Mutations in a nanobody against a DUF4298 protein

The target was a DUF4298 domain-containing protein, and the site was a mostly helical stretch where acidic side chains lay among hydrophobic ones. Every structure and outcome here came from computation, and none was checked by experiment.

The target sequence: MDQPNLITLEENYKKFQKTQDNLFQALMEYKNSYSDFKEITKFYGSDEWFNLHENKINNPDLKILGEDTIYDLIISHSDLLGEMLALSTQMYKTI

The starting nanobody: ELQLVESGGGLVQAGGSLTVSCAASGFTDDIYAMGWSRQAPGKERELVAGITGLGVTKYADTVKGRFTISRDNAKNTLYLQMNSLKPEDTAMYYCARGRGFRRSSLSFYDYWGQGTQVTVSG

The predicted pose of the binder on its target:
């Protein structure tokens, strides 16, 4: 392999290493905030949410009292899990 | 500049099959989810199916096992294969594009085509 091809391979290595580090950082941040997701989900299923939602004009800046805001977060969480499983399958097939 | 053009609708007998397709132009990024919604007369629009560039899918319970969503990224074309069609599948079918991985709610889709009519008789 000549030097220009080796230089390109070296650059691709550095970019891929950074991509791995960024993904790991995002996974750690997601894991560290997962208790917040659990708390939001619990609030959505509560009588308190229902009462505050019915009176949401009293808290107009609070998106979490919107009809679909937390529901869409829950659906988005499920959609993300699907992507993570698909990528994990591809990675497993490589090893 | 983004255009979504549906085609392949028509009249079909109950129990039959039909494929609708959606040509996307002005948009070449595979990371965006795409989907199908439908609206029957007098009813609210509902999500039928969604798919990501990795091929991860979501189906409405009412079509699961009968409908198959697929995409051909080389042709920028989305498909919906509809089998075992029922009169309640009669609707205008709309192609949609969203952002990223989110595919399982109508609220995740920002761009819509003009639709193709599917009519199931008998």
């Amino acid at each position: 392999m000549d030097q220009p091809n080796l230089i390109t391979l070296e650059e691709n290595y550095k970019k891929f290493q950074k991509t791995q580090d960024n993904l790991f950082q995002a996974l750690m941040e997601y894991k560290n905030s997962y208790s917040d997701f659990k708390e939001i989900t619990k609030f959505y299923g509560s009588d308190e949410w229902f009462n505050l939602h019915e009176n949401k004009i009293n808290n107009p800046d609070l998106k979490i009292l919107g009809e679909d805001t937390i529901y869409d977060l829950i659906i988005s969480h499920s959609d993300l899990l699907g992507e993570m499983l698909a990528l994990s399958t591809q990675m497993y097939k490589t090893i | 500049e983004l255009q979504l053009v549906e085609s392949g609708g028509g009249l079909v007998q109950a129990g039959g099959s039909l494929t609708v397709s959606c040509a996307a132009s002005g948009f070449t990024d595979d990371i965006y989810a795409m989907g199908w919604s439908r609206q029957a007369p007098g009813k609210e629009r509902e999500l039928v199916a969604g798919i990501t560039g990795l091929g991860v899918t979501k189906y409405a319970d009412t079509v699961k096992g009968r409908f198959t969503i697929s995409r051909d990224n080389a042709k920028n074309t989305l498909y919906l294969q509809m089998n075992s069609l029922k009169p309640e599948d009669t609707a205008m079918y709309y192609c949609a594009r969203g952002r990223g991985f989110r595919r399982s709610s109508l609220s995740f889709y920002d761009y819509w085509g003009q639709g193709t009519q599917v009519t199931v008789s008998g």

Numbering ran sequentially along each chain, without an antibody scheme. The target presented D68 on a loop, followed by the helical D72, I75, S76, D79, L80, G82 and E83. The binder's CDR3 covered most of this stretch, while its CDR2 met the end around E83. Each round mutated the best design so far, which we will call the template.

Round 1. We begin in CDR3, with S to R at position 107. The serine had made a hydrogen bond to the target's D72. The modelled interface improved, and this variant became the template. R107 lay against the target's D68 and D72 and formed salt bridges with both, although binder S105 lost its hydrogen bond to D72. A long, positive side chain probably suited this pair of acids better than a short hydroxyl.

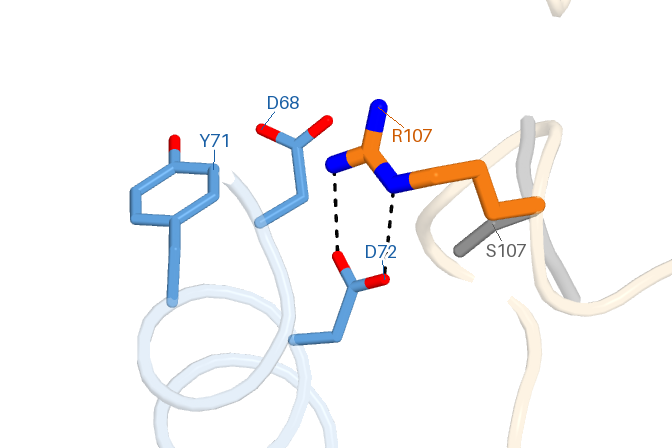
S to R at position 107, with the old side chain in gray, the new one in orange and target D68, Y71 and D72 in blue. Only one of the repeated predictions is pictured each time, with dashes for its possible hydrogen bonds; the text follows the consensus of the predictions, so the two can differ.

Round 2. In CDR2, L to Q at position 54 replaced a leucine that rested against the target's E83. The modelled interface deteriorated. The glutamine only grazed target E83 and Q90, and binder F108 lost contact with S76. On this template, the amide apparently gave up packing without finding a firm polar partner.

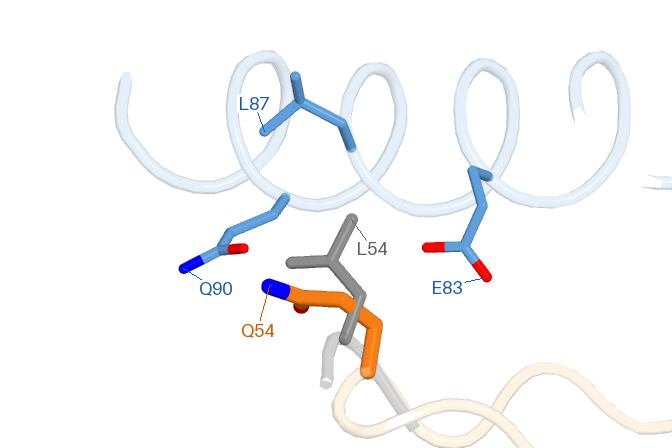
L to Q at position 54, near target E83, L87 and Q90.

Round 3. Two mutations came together, L to E at position 54 and F to I at position 108. The leucine had touched target E83, and the CDR3 phenylalanine had covered D72, I75 and S76. The modelled interface deteriorated sharply, and the binder could not be placed reliably. Repulsion from E83 and loss of the flat ring were both plausible causes, which this pairing could not separate.

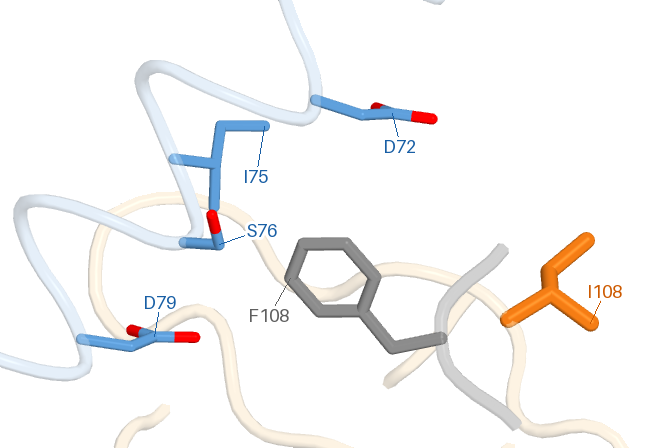
F to I at position 108, overlaid on the template's pose beside target D72, I75, S76 and D79.

Round 4. Next came S to G at position 105 with R to Y at position 107. The serine had only brushed target D72 and I75, whereas the arginine had bridged to D68 and D72. There was a large deterioration in the modelled interface, with no dependable pose. Tyrosine could not supply the salt bridges, and glycine may also have loosened CDR3.

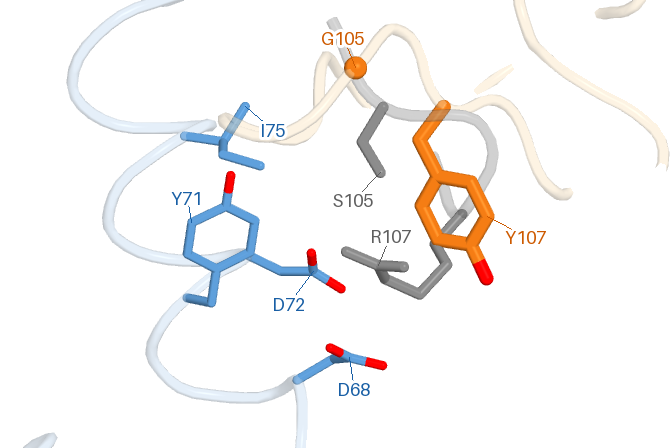
S to G at position 105 and R to Y at position 107, overlaid on the template's pose near target D68, Y71, D72 and I75.

Round 5. The mutation L to Y at position 54 put an aromatic ring where leucine had met target E83. The modelled interface deteriorated greatly. The binder's placement was too uncertain for contacts to explain this, though the ring may have been too bulky for that spot.

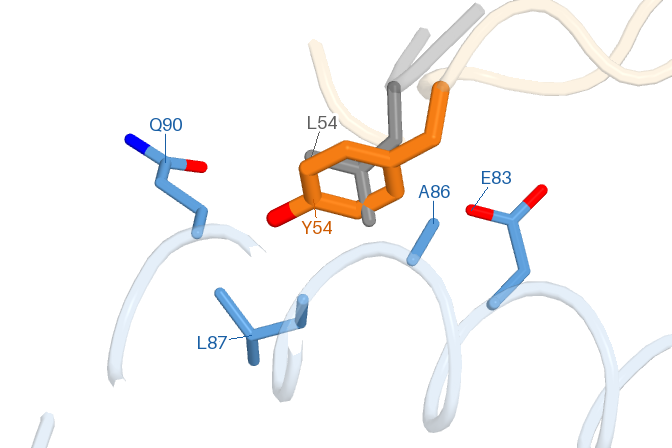
L to Y at position 54, with target E83, A86, L87 and Q90.

Round 6. In CDR3, R to T at position 102 shortened a side chain that leaned on target S76. Here the modelled interface deteriorated severely. The threonine made a hydrogen bond to S76 and touched D79, but binder F101 came away from target E83, and binder F108 from S76. Branching close to the backbone may have shifted the loop, costing more than the new bond returned.

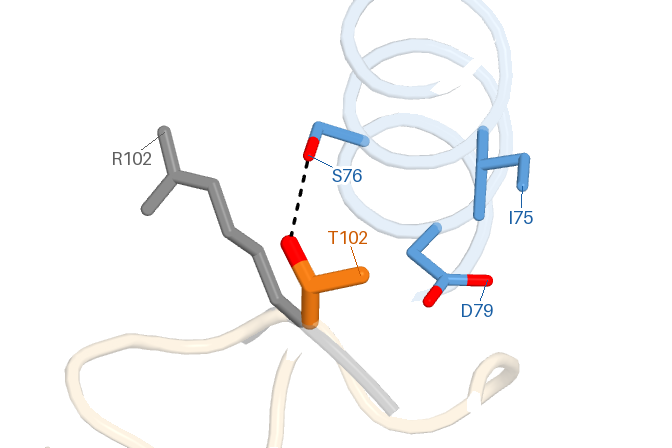
R to T at position 102, beside target I75, S76 and D79.

Round 7. With F to Y at position 108, a hydroxyl was added to the ring that covered target D72, I75 and S76. The modelled interface deteriorated. Tyrosine formed hydrogen bonds to the backbone of D72 and S76 but packed only against I75, and binder R107 lost its packing on D72. Satisfying the hydroxyl probably pulled the ring out of a closer fit.

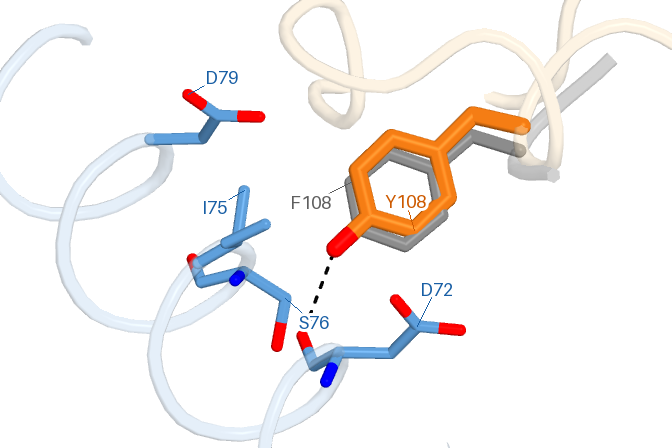
F to Y at position 108, with target D72, I75, S76 and D79.

Round 8. This round combined D to T at position 30, in CDR1, with R to S at position 107. The aspartate had no lasting contact with the target, while the arginine had paired with target D68 and D72. The modelled interface deteriorated steeply, leaving no trustworthy pose. Losing the salt bridges was a likely factor, but the starting design had held a pose with S107, so the CDR1 mutation may have mattered too.

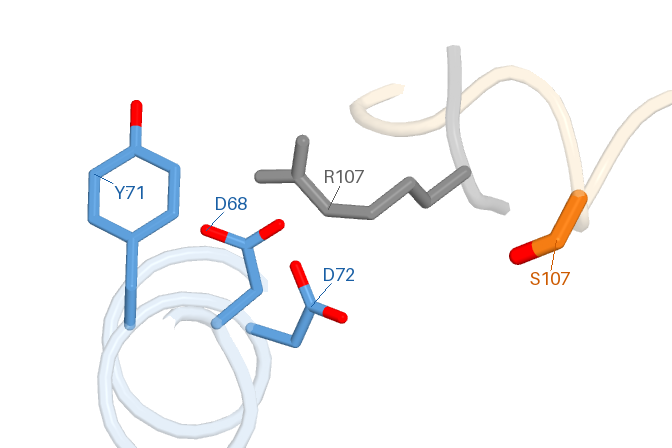
R to S at position 107, near target D68, Y71 and D72.

Round 9. Then R to F at position 102 exchanged the arginine lying against target S76 for a hydrophobic ring. A severe deterioration of the modelled interface followed. No reliable pose remained to inspect, but a rigid ring may have fitted poorly where a flexible, polar side chain had been.

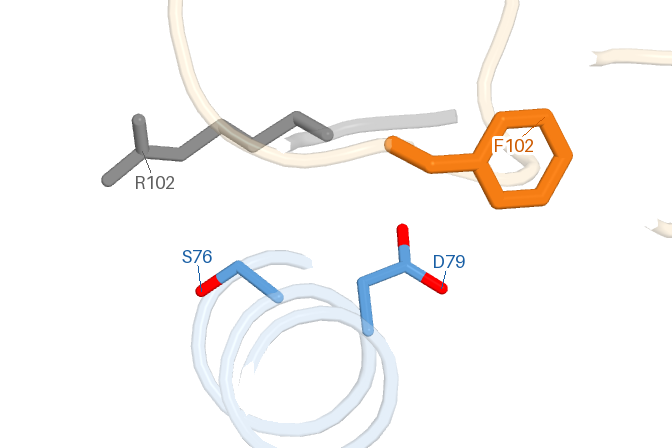
R to F at position 102, overlaid on the template's pose beside target S76 and D79.

Round 10. The ring over target D72, I75 and S76 was changed by F to H at position 108. The modelled interface deteriorated by a wide margin, and the binder found no convincing placement. Histidine, smaller and more polar, was presumably a poor substitute against the hydrophobic I75.

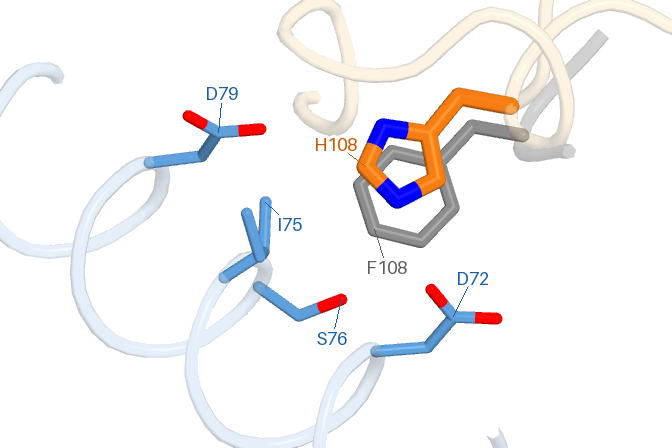
F to H at position 108, with target D72, I75, S76 and D79.

Round 11. Here T to S at position 52, in CDR2, accompanied S to R at position 105. The threonine had packed against target E83 and made a hydrogen bond to it, while the serine had skimmed D72 and I75. The modelled interface improved, and both mutations entered the template. S52 kept the hydrogen bond without the packing. R105 formed salt bridges with target D68 and D72 and lay along Y71 and I75. Those contacts offered a plausible explanation, although neither mutation was tested alone.

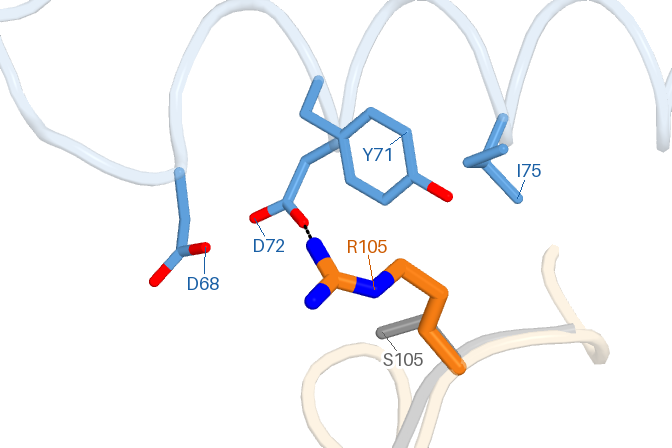
S to R at position 105, among target D68, Y71, D72 and I75.

Round 12. The mutation L to Q at position 54 returned, now with R to Q at position 102. The old residues had rested on target E83 and S76, respectively. With this pair the modelled interface improved, and both were carried forward. Q54 made hydrogen bonds to the side chain and backbone of E83. Q102 kept the packing on S76 and added a hydrogen bond, while binder F101 lost contact with that serine. Because Q54 alone had fared worse in round 2, its value may have depended on its neighbours, or Q102 may have supplied the gain.

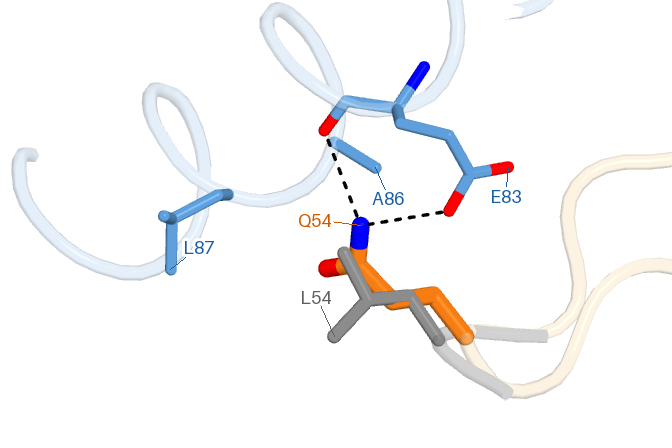
L to Q at position 54, beside target E83, A86 and L87.

Round 13. Next, Q to L at position 54 was paired with R to E at position 105. The glutamine had bonded to target E83, and the arginine had bridged to D68 and D72 while touching Y71 and I75. The modelled interface deteriorated. L54 offered E83 only packing. E105 still touched Y71 and I75 and made a hydrogen bond to Y71, but the salt bridges were gone. Lost polar contacts at either position, or a negative charge beside two aspartates, could have been responsible.

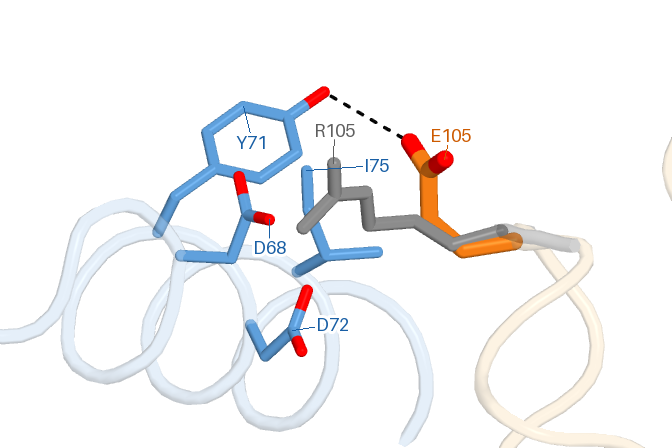
R to E at position 105, with target D68, Y71, D72 and I75.

Round 14. Two CDR3 arginines changed, R to H at position 103 and R to A at position 105. R103 had held target D79 through hydrogen bonds and packing, with salt bridges to D79 and E83, and R105 had engaged D68, Y71, D72 and I75. The result was a deterioration of the modelled interface. H103 kept the packing and its own backbone's hydrogen bond to D79, A105 touched only I75, and binder Q54 gained contact with target A86. Losing salt bridges at both positions probably outweighed that addition.

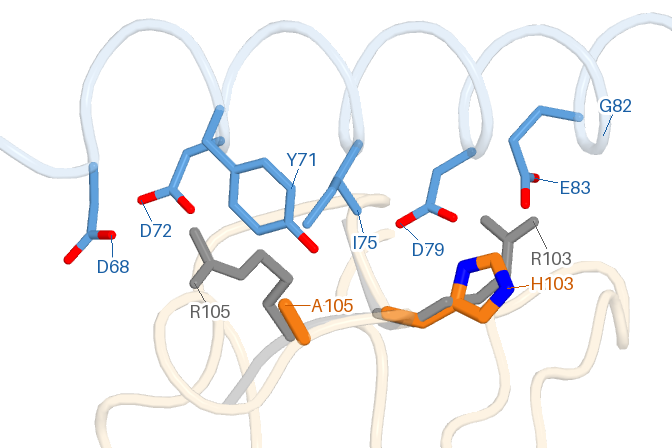
R to H at position 103 and R to A at position 105, with target D68, D72, I75, D79 and E83.

Round 15. Back in CDR2, S to R at position 52 replaced a small hydrogen-bonding partner of target E83. The modelled interface deteriorated. R52 did pack against E83 and form a salt bridge, but binder Q54 lost its hydrogen bonds to that residue, and binder R103 lost its salt bridge to D79. The arginine seemingly crowded an acid that already had good partners.

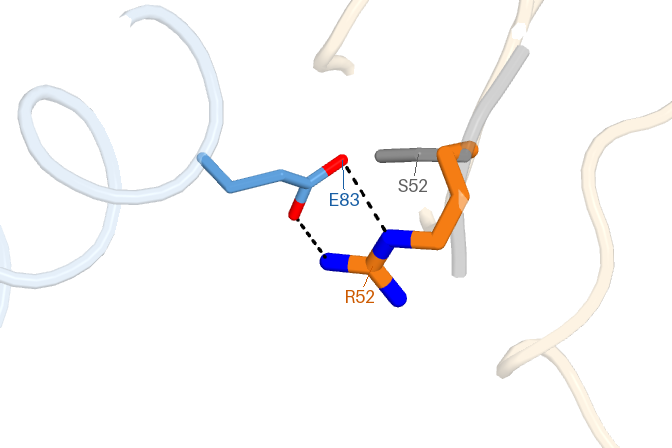
S to R at position 52, next to target E83.

Round 16. With F to L at position 108, the side chain covering target D72, I75 and S76 stayed hydrophobic but was no longer aromatic. The modelled interface deteriorated, and the leucine made only glancing contact with D72. Hydrophobicity alone was apparently insufficient without the ring's reach and flat face.

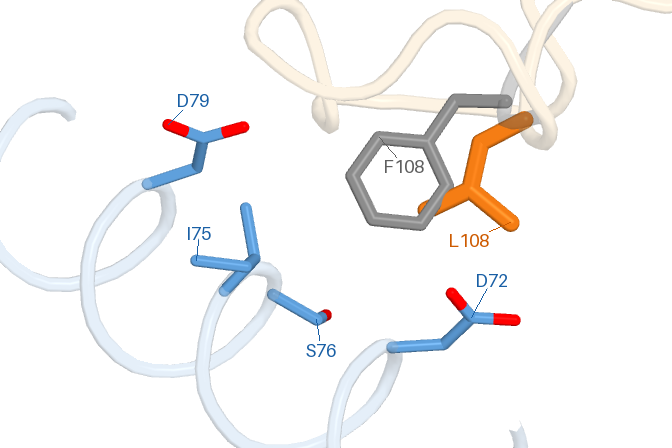
F to L at position 108, near target D72, I75, S76 and D79.

Round 17. The mutation R to W at position 103 replaced the arginine that gripped target D79 and bridged to E83. The modelled interface deteriorated heavily. Tryptophan kept the backbone hydrogen bond to D79 and lay against D79, G82 and E83, but made no salt bridges. Binder V56 lost contact with G82 and E83, and binder F101 with E83, suggesting that the bulky ring also displaced its neighbours.

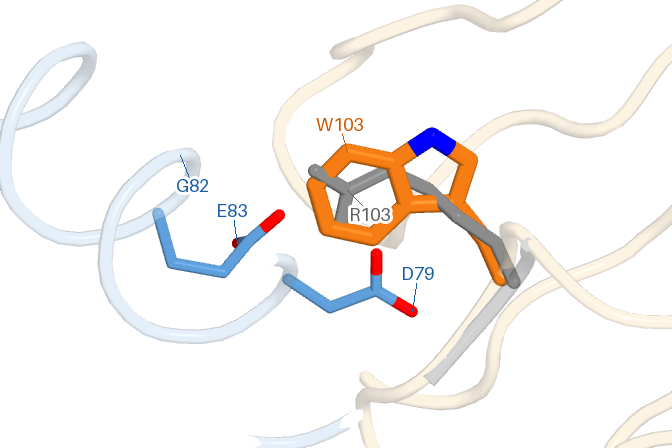
R to W at position 103, with target D79, G82 and E83.

The best design was therefore the template from round 12, whose interface was confidently predicted and ranked far above that of the start. It differed from the start by carrying S52, Q54, Q102, R105 and R107.

Its sequence: ELQLVESGGGLVQAGGSLTVSCAASGFTDDIYAMGWSRQAPGKERELVAGISGQGVTKYADTVKGRFTISRDNAKNTLYLQMNSLKPEDTAMYYCARGRGFQRSRLRFYDYWGQGTQVTVSG

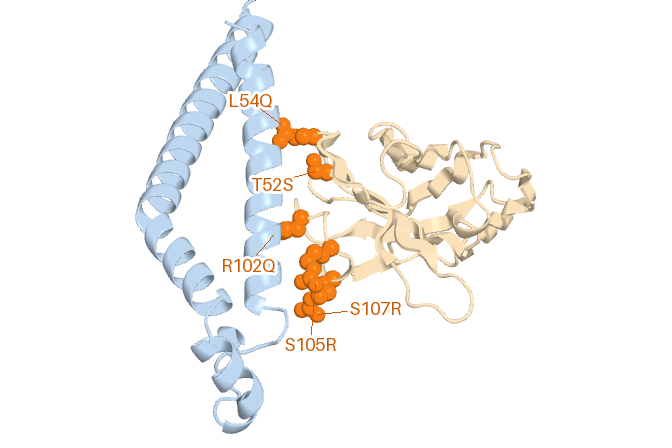
The whole final complex, with the target in pale blue, the binder in pale orange and side chains that differ from the start as orange spheres.

So what did this target want from a binder? The predictions favored arginines at binder positions 105 and 107, facing target D68 and D72, and another at 103, spanning D79 and E83. They favored phenylalanine at 108, over target I75, ahead of tyrosine, histidine or leucine. Around target E83, they favored a small hydrogen-bonding residue at 52, with glutamine at 54 when accompanied by glutamine at 102 against S76. Binder V56 and F101 supplied packing and S104 bonded to D79, though these were never varied.

The predictions disfavored bulky rings at 54, 102 and 103, threonine at 102, and variants that gave up the salt bridges. Even on this acidic surface, a new positive charge or hydrogen bond was a poor trade when it cost the neighbouring side chains their main contacts.